Scientist: The target is a YwbE family protein: MGPERQATTRSAIKAGITVDVVQKQDQRSGTLTRGVVSAILTNSATHPHGIKVRLTDGRVGRVQAIINTGADAGQKS

The starting nanobody, numbered sequentially: QVQLVESGGGLVQAGGSLRLSCTASGRTSSIYRVAWFRQAPGKEREFLATVFWSSGRTYYMDSVKGRFTISRDKGKNTVYLQMDSLKPEDTAVYYCTADTRESLKWIYWGQGTQVTVSS

Modelled complex:
């Protein structure tokens, strides 16, 4: 499975990781919002448009990229 | 500090194909994503697809999914848009654009390349 499956796979996402999400109002512009996951809102094991999460500031969106999982900051180059 | 230049536009008959290229120069290590937009006369600019520079992960709007493929070649600092099954309504100026990890907004834009699909 390719790297994009991680944003679409519930088990790859947990509270406390930093992600980039697309909010519903941003789907047509492609704008991303960065935040820390506080809750996972998708119940299914996968979702083709990304796992829906709530961020710690209350904003909701679908994960498009996982930025770090605690120790992964160096993988963004 | 990133420059983007599109190429590959032109005239093509309906049902045909074109491949657009977007070559980046300057501080290309700062690029987070590259995207394609288009703008037809009298219409608003439309987001089409994006690719994450590092991972190669892609996202498409429903209007082009299955017909357009975005990809990137990091060695050539180039992003492609393969456009298949072209329709007259795909006629537009096509723009590549990039964001950075800091901006998360489309801040670098190319000049655009014209695509004209004749019936």
């Amino acid at each position: 499975m390719g790297p994009e499956r991680q944003a679409t796979t519930r088990s790859a996402i947990k509270a406390g990781i930093t992600v980039d999400v697309v909010q519903k109002q941003d789907q047509r512009s492609g704008t991303l919002t960065r935040g820390v996951v506080s809750a996972i809102l998708t119940n299914s094991a996968t979702h083709p448009h990304g796992i829906k999460v709530r961020l710690t500031d209350g904003r909701v969106g679908r994960v498009q990229a996982i930025i770090n999982t605690g120790a992964d900051a160096g993988q963004k180059s | 500090q990133v420059q983007l230049v599109e190429s590959g536009g032109g005239l093509v008959q309906a049902g045909g194909s074109l491949r657009l290229s977007c070559t980046a120069s300057g501080r290309t290590s700062s690029i987070y994503r590259v995207a394609w937009f288009r703008q037809a006369p009298g219409k608003e600019r439309e987001f089409l697809a994006t690719v994450f520079w590092s991972s190669g992960r892609t996202y498409y709007m429903d209007s082009v999914k299955g017909r357009f493929t975005i990809s990137r070649d990091k060695g050539k600092n180039t992003v492609y848009l393969q456009m298949d099954s072209l329709k007259p309504e795909d006629t537009a100026v096509y723009y590549c654009t990039a964001d950075t990890r800091e901006s998360l907004k489309w801040i670098y834009w190319g000049q655009g390349t014209q695509v004209t699909v004749s019936s």

Colleague: Every structure and outcome here comes from computation, not from an assay.

Scientist: In the binder's CDR2, F52 rests against target L32, Q64 and A65, while S54 has no steady partner. Is F52P+S54A deleterious to binding?

Colleague: Yes, severely, by prediction, and no reliable pose emerges. Proline removes the aromatic ring and constrains the backbone, either of which could hurt.

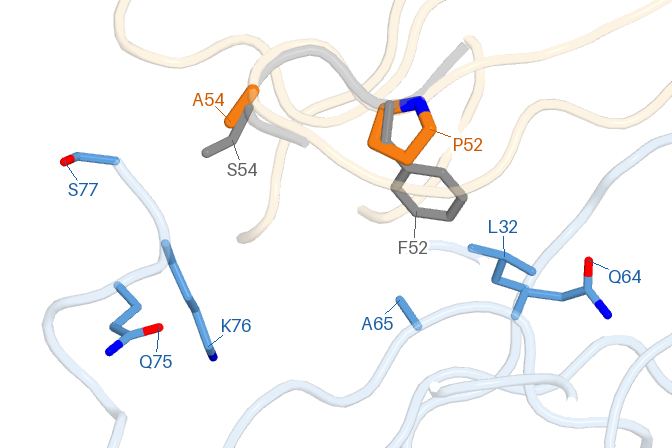
F52P+S54A near target L32, Q64 and A65, with old side chains gray, new ones orange and target residues blue. These views use one predicted model apiece and draw its polar contacts as dashes; the text counts only contacts that most of the models share.

Scientist: R33 in CDR1 hydrogen-bonds to the target's G30 backbone and contacts its L32. Which way does R33H+F52V shift affinity?

Colleague: Sharply downward in the prediction, with the pose uncertain. Both replacements are shorter and may fall short of the target.

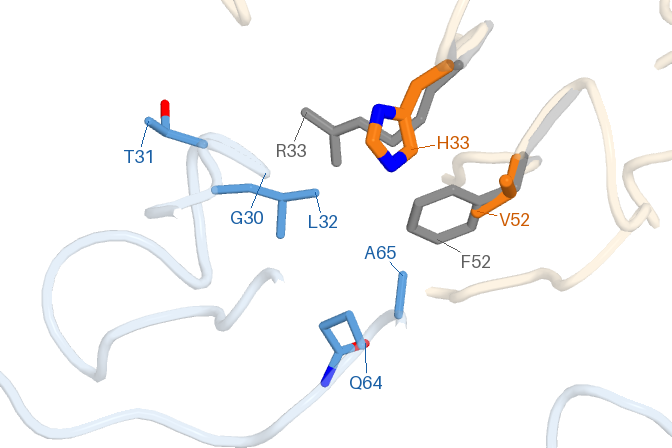
R33H+F52V near target G30, L32, Q64 and A65.

Scientist: In CDR2, R57 contacts target E4 and hydrogen-bonds to the target's Q64 backbone, while Y59 grazes target Q27 and Q64. Does R57W+Y59I improve affinity?

Colleague: Yes, predicted affinity improves greatly, making this the best design so far. W57 lies against target E4 and R5, and I59 only brushes target Q64. Binder S55 gains a hydrogen bond to target E4, and binder L104 a backbone one to target L32, though binder M61 leaves target R28. Tryptophan's broad ring may suit R5 better than another positive charge, but the two substitutions share the credit.

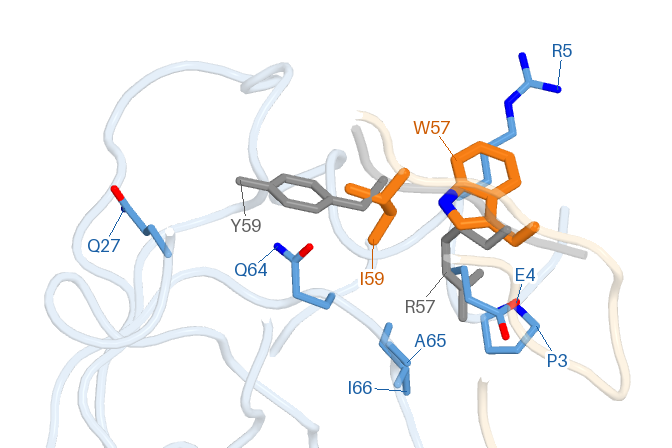
R57W+Y59I near target E4, R5, Q27 and Q64.

Scientist: F52 now contacts target E4 and A65. L104 in CDR3 has that backbone bond and nestles against target L32 and R34. Is binding lost with F52R+L104M?

Colleague: Yes, predicted binding declines steeply, leaving no dependable pose. Arginine may sit poorly in a partly nonpolar spot, and methionine may fit less snugly than leucine.

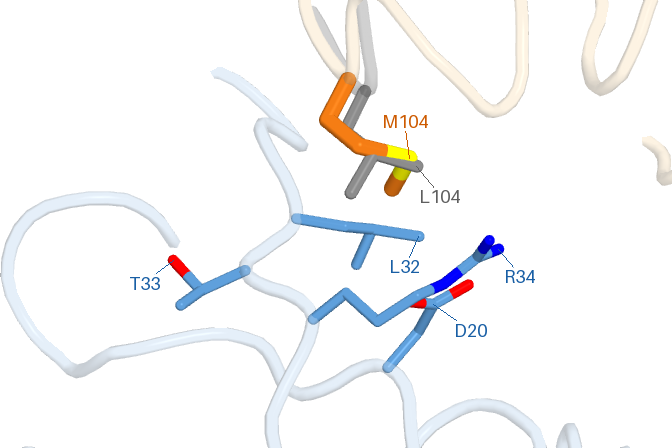
L104M near target L32 and R34.

Scientist: K105 in CDR3 barely reaches target T31. Is F52W+K105S deleterious?

Colleague: No, it is predicted to be advantageous and becomes the best design so far. W52 contacts target E4 and Q64, and S105 still only grazes target T31. Position 52 apparently accommodates a larger aromatic ring, though the contacts don't show which substitution helps.

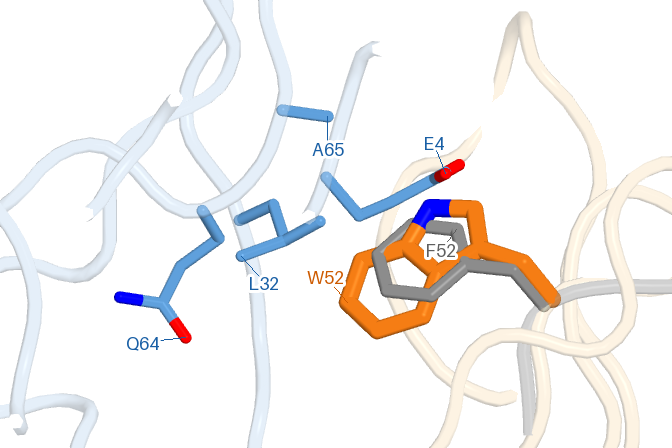
F52W near target E4, L32, Q64 and A65.

Scientist: Y32 in CDR1 hydrogen-bonds to target D20. Which direction does affinity take with Y32F+S105E?

Colleague: It likely drops a long way, and the pose is unresolved. Phenylalanine lacks the hydroxyl for that bond, although the new negative charge at 105 could also matter.

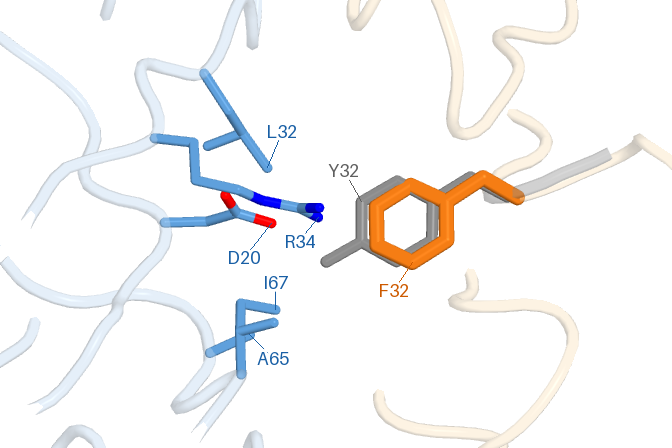
Y32F near target D20, L32 and R34.

Scientist: I59 only skims target Q64. Does Y32F+I59V improve affinity?

Colleague: No, predicted affinity falls heavily. F32 merely brushes target D20 and nearby residues, and V59 has no steady contact, although binder R101 gains a backbone hydrogen bond to target R34. Both Y32F variants fare badly, which suggests the hydroxyl matters.

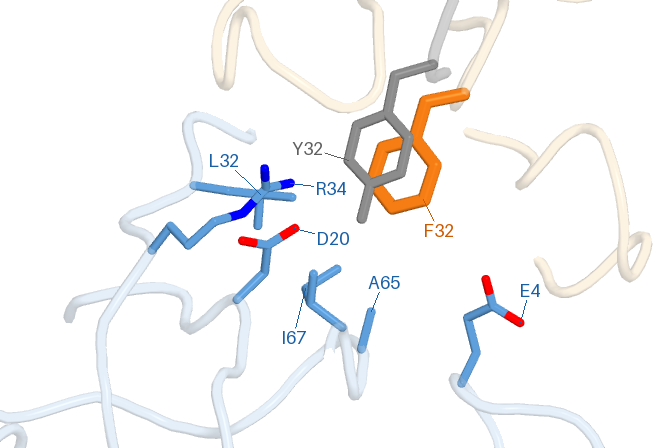
Y32F near target E4, D20, A65 and I67.

Scientist: W52 contacts target E4 and Q64, and S55 in CDR2 hydrogen-bonds to that same E4. Is binding lost with W52F+S55G?

Colleague: No, binding is predicted to gain, so this is now the best design so far. G55 has no steady partner, but F52 again covers target L32, Q64 and A65. Binder Y32 reaches target E4, while binder W57 adds target Q6 and a hydrogen bond to the target's Q64 backbone. Glycine's flexibility and the smaller ring may let the loop settle closer.

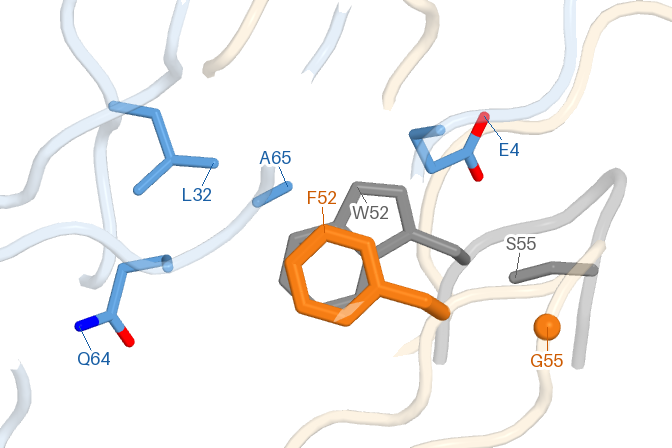
W52F+S55G near target E4, L32, Q64 and A65.

Scientist: With F52 back on that patch, and E102 in CDR3 lacking a steady contact, is F52P+E102S deleterious?

Colleague: Yes, strongly so in the prediction, with no trustworthy pose. Proline at 52 has now fared badly alongside two different substitutions, so it is the likelier cause.

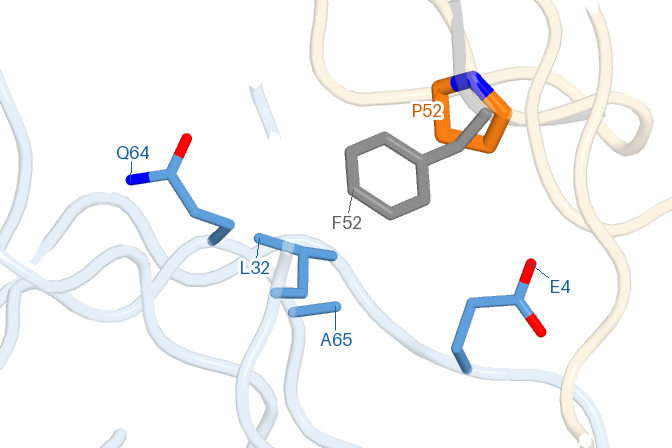
F52P near target L32, Q64 and A65.

Scientist: S54 lightly touches target P3 and E4. Which way does S54D+E102Y move affinity?

Colleague: Far downward, as modelled. D54 only grazes target S77, and Y102 finds no steady partner. Binder Y32 loses target E4, and binder W57 loses target R5 and its bond to target Q64. Repulsion between the new aspartate and target E4 might displace the loop.

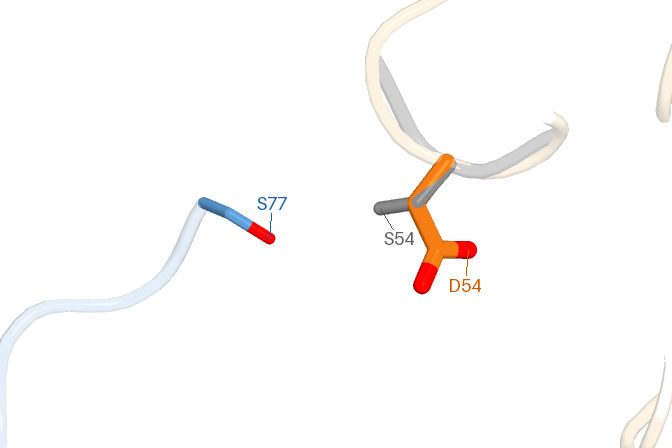
S54D near target S77.

Scientist: Y32 contacts target E4 and bonds to target D20, while W106 in CDR3 hydrogen-bonds to the target's S29 backbone. Does Y32H+W106H improve affinity?

Colleague: No, computed affinity drops markedly, and the pose is uncertain. Histidine can donate hydrogen bonds, but its small ring may not span either gap.

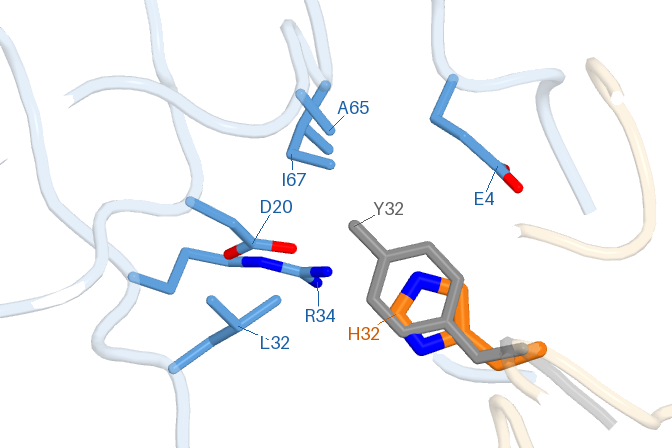
Y32H near target E4 and D20.

Scientist: W57 spreads across target E4, R5, Q6 and A65 and bonds to target Q64, while L104 still holds target L32 and R34. Is binding lost with W57V+L104M?

Colleague: Yes, a large decline is predicted, without a reliable pose. Valine can supply neither tryptophan's surface nor its side-chain hydrogen bond. L104M also appears in an earlier poor variant, so it may contribute.

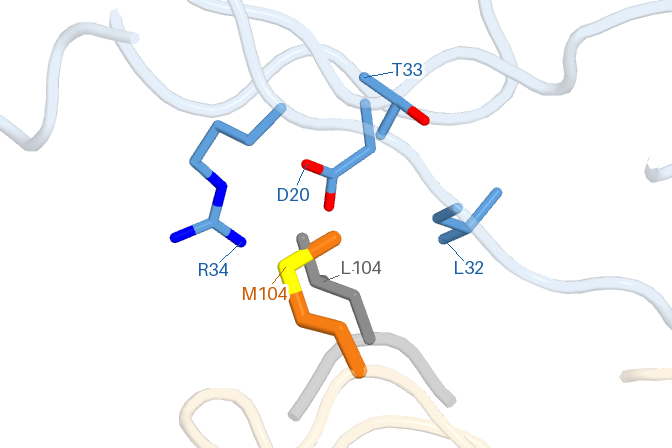
L104M near target D20, L32, T33 and R34.

Scientist: R101 in CDR3 contacts target M1 and forms a salt bridge with target E4, and W106 keeps its bond to target S29. Is R101N+W106Q deleterious?

Colleague: Yes, it is predicted to be very harmful, and no convincing pose appears. Asparagine cannot form the salt bridge, and glutamine gives up the aromatic bulk, so either could be responsible.

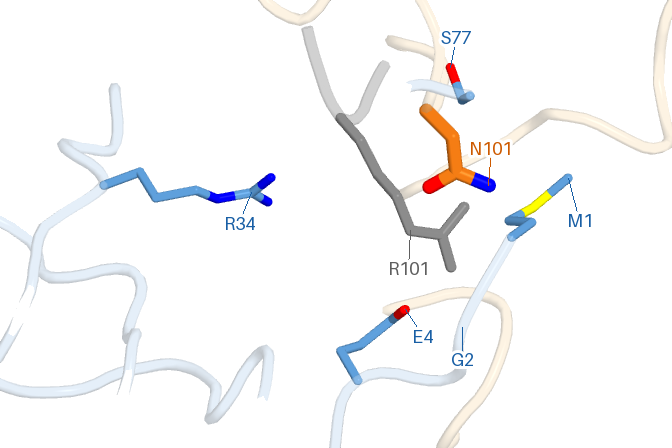
R101N near target M1, E4 and R34.

Scientist: W57 and R101 both engage target E4. Which direction does affinity take with W57Y+R101L?

Colleague: It likely falls substantially. Y57 keeps only target E4 and R5, and L101 has a backbone hydrogen bond to target R34 but no salt bridge. Binder Y32 also slips off target E4, and binder S105 off target T31. A smaller ring and a lost charge plausibly loosen the hold on the target's N-terminus.

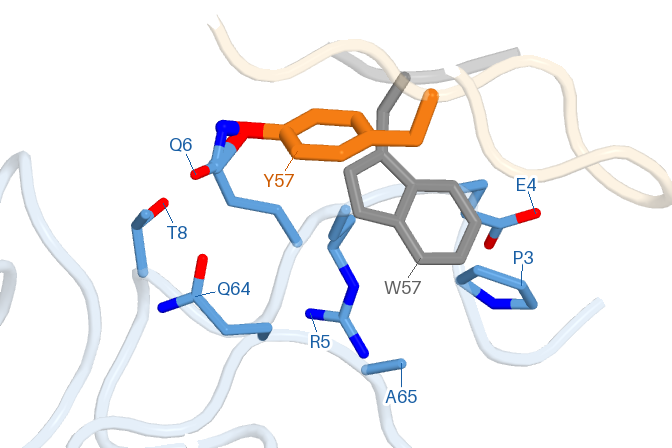
W57Y+R101L near target E4, R5, Q6 and Q64.

Scientist: Y32 bonds to target D20, and F52 covers target L32, Q64 and A65. Does Y32T+F52Y improve affinity?

Colleague: No, expected affinity is much lower, with no settled pose. Threonine's hydroxyl probably cannot reach D20, so this says little about tyrosine at 52.

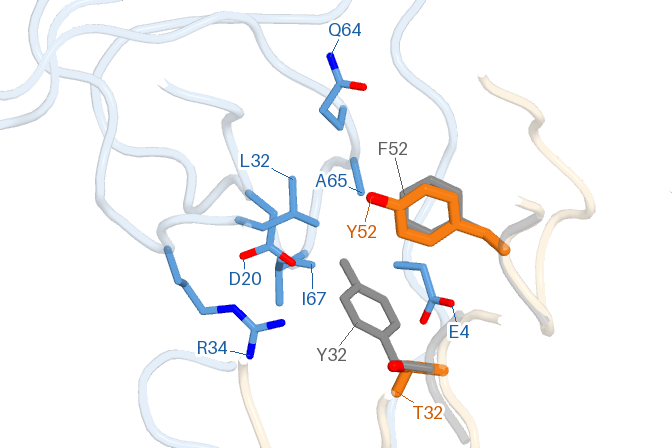
Y32T+F52Y near target D20, L32, Q64 and A65.

Scientist: The binder's S29 in CDR1 has no steady contact, while L104 lies against target L32 and R34. Is binding lost with S29I+L104F?

Colleague: Yes, predicted binding weakens greatly, and the pose is unreliable. Phenylalanine may crowd the backbone pairing at 104, or isoleucine may disturb CDR1.

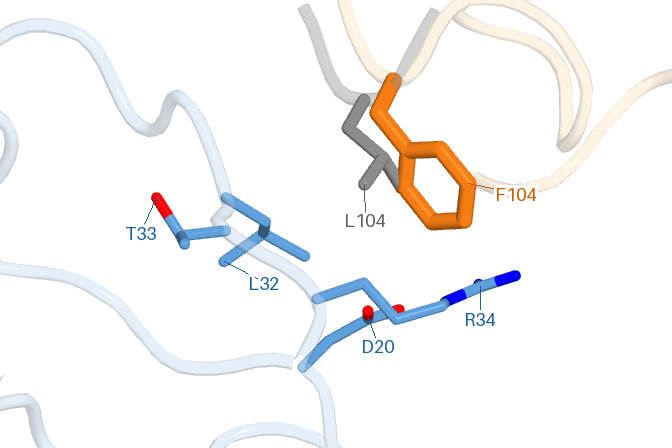
L104F near target L32 and R34.

Scientist: R33 still bonds to target G30 and contacts target L32, while I59 grazes target Q64. Is R33Y+I59Y deleterious?

Colleague: Yes, heavily, by prediction, with no dependable pose. Tyrosine at 59 is compatible with the starting pose, so suspicion falls more on losing arginine's long, flexible hydrogen-bond donor.

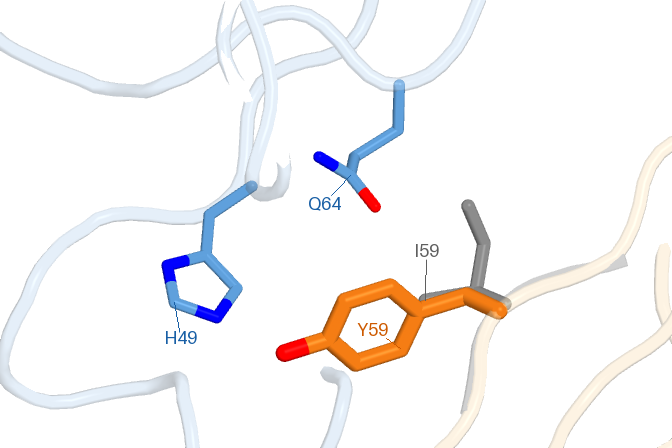
I59Y near target H49 and Q64.

Scientist: Which design is best overall?

Colleague: The one carrying S55G+R57W+Y59I+K105S, with F52 restored. It is predicted to bind far better than the start, with a confidently modelled interface: QVQLVESGGGLVQAGGSLRLSCTASGRTSSIYRVAWFRQAPGKEREFLATVFWSGGWTIYMDSVKGRFTISRDKGKNTVYLQMDSLKPEDTAVYYCTADTRESLSWIYWGQGTQVTVSS

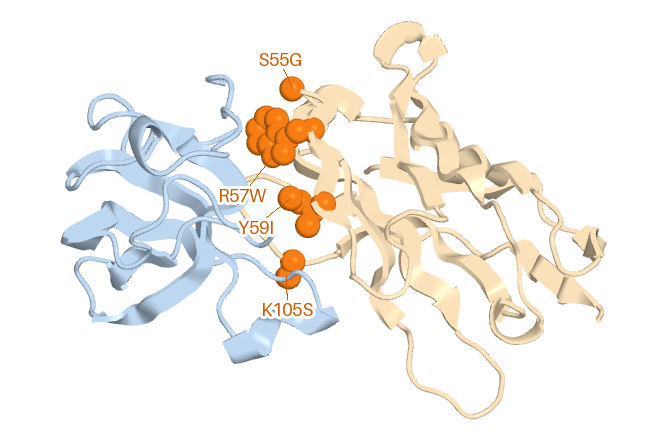
The final complex, with the target pale blue, the binder pale orange and side chains that differ from the start as orange spheres.

Scientist: What does this target want from a binder?

Colleague: The predictions favor tryptophan at binder position 57 across target E4, R5 and Q6, and phenylalanine at 52 against target L32, Q64 and A65, though tryptophan also serves there. They favor Y32 bonding to target D20, R101 pairing with target E4, and L104 against target L32 and R34. R33 and W106 supply hydrogen bonds to the target's backbone at G30 and S29. In the framework, F47 covers target R28 to G30 and D62 bonds to target H49.

Small residues at 55 and 105 and isoleucine at 59 accompany the gains. Since substitutions come in pairs, individual effects remain inferences, but the predictions argue against proline, valine or arginine at 52, smaller side chains at 57, replacing Y32, R33, R101, L104 or W106, and possibly an acidic residue near target E4.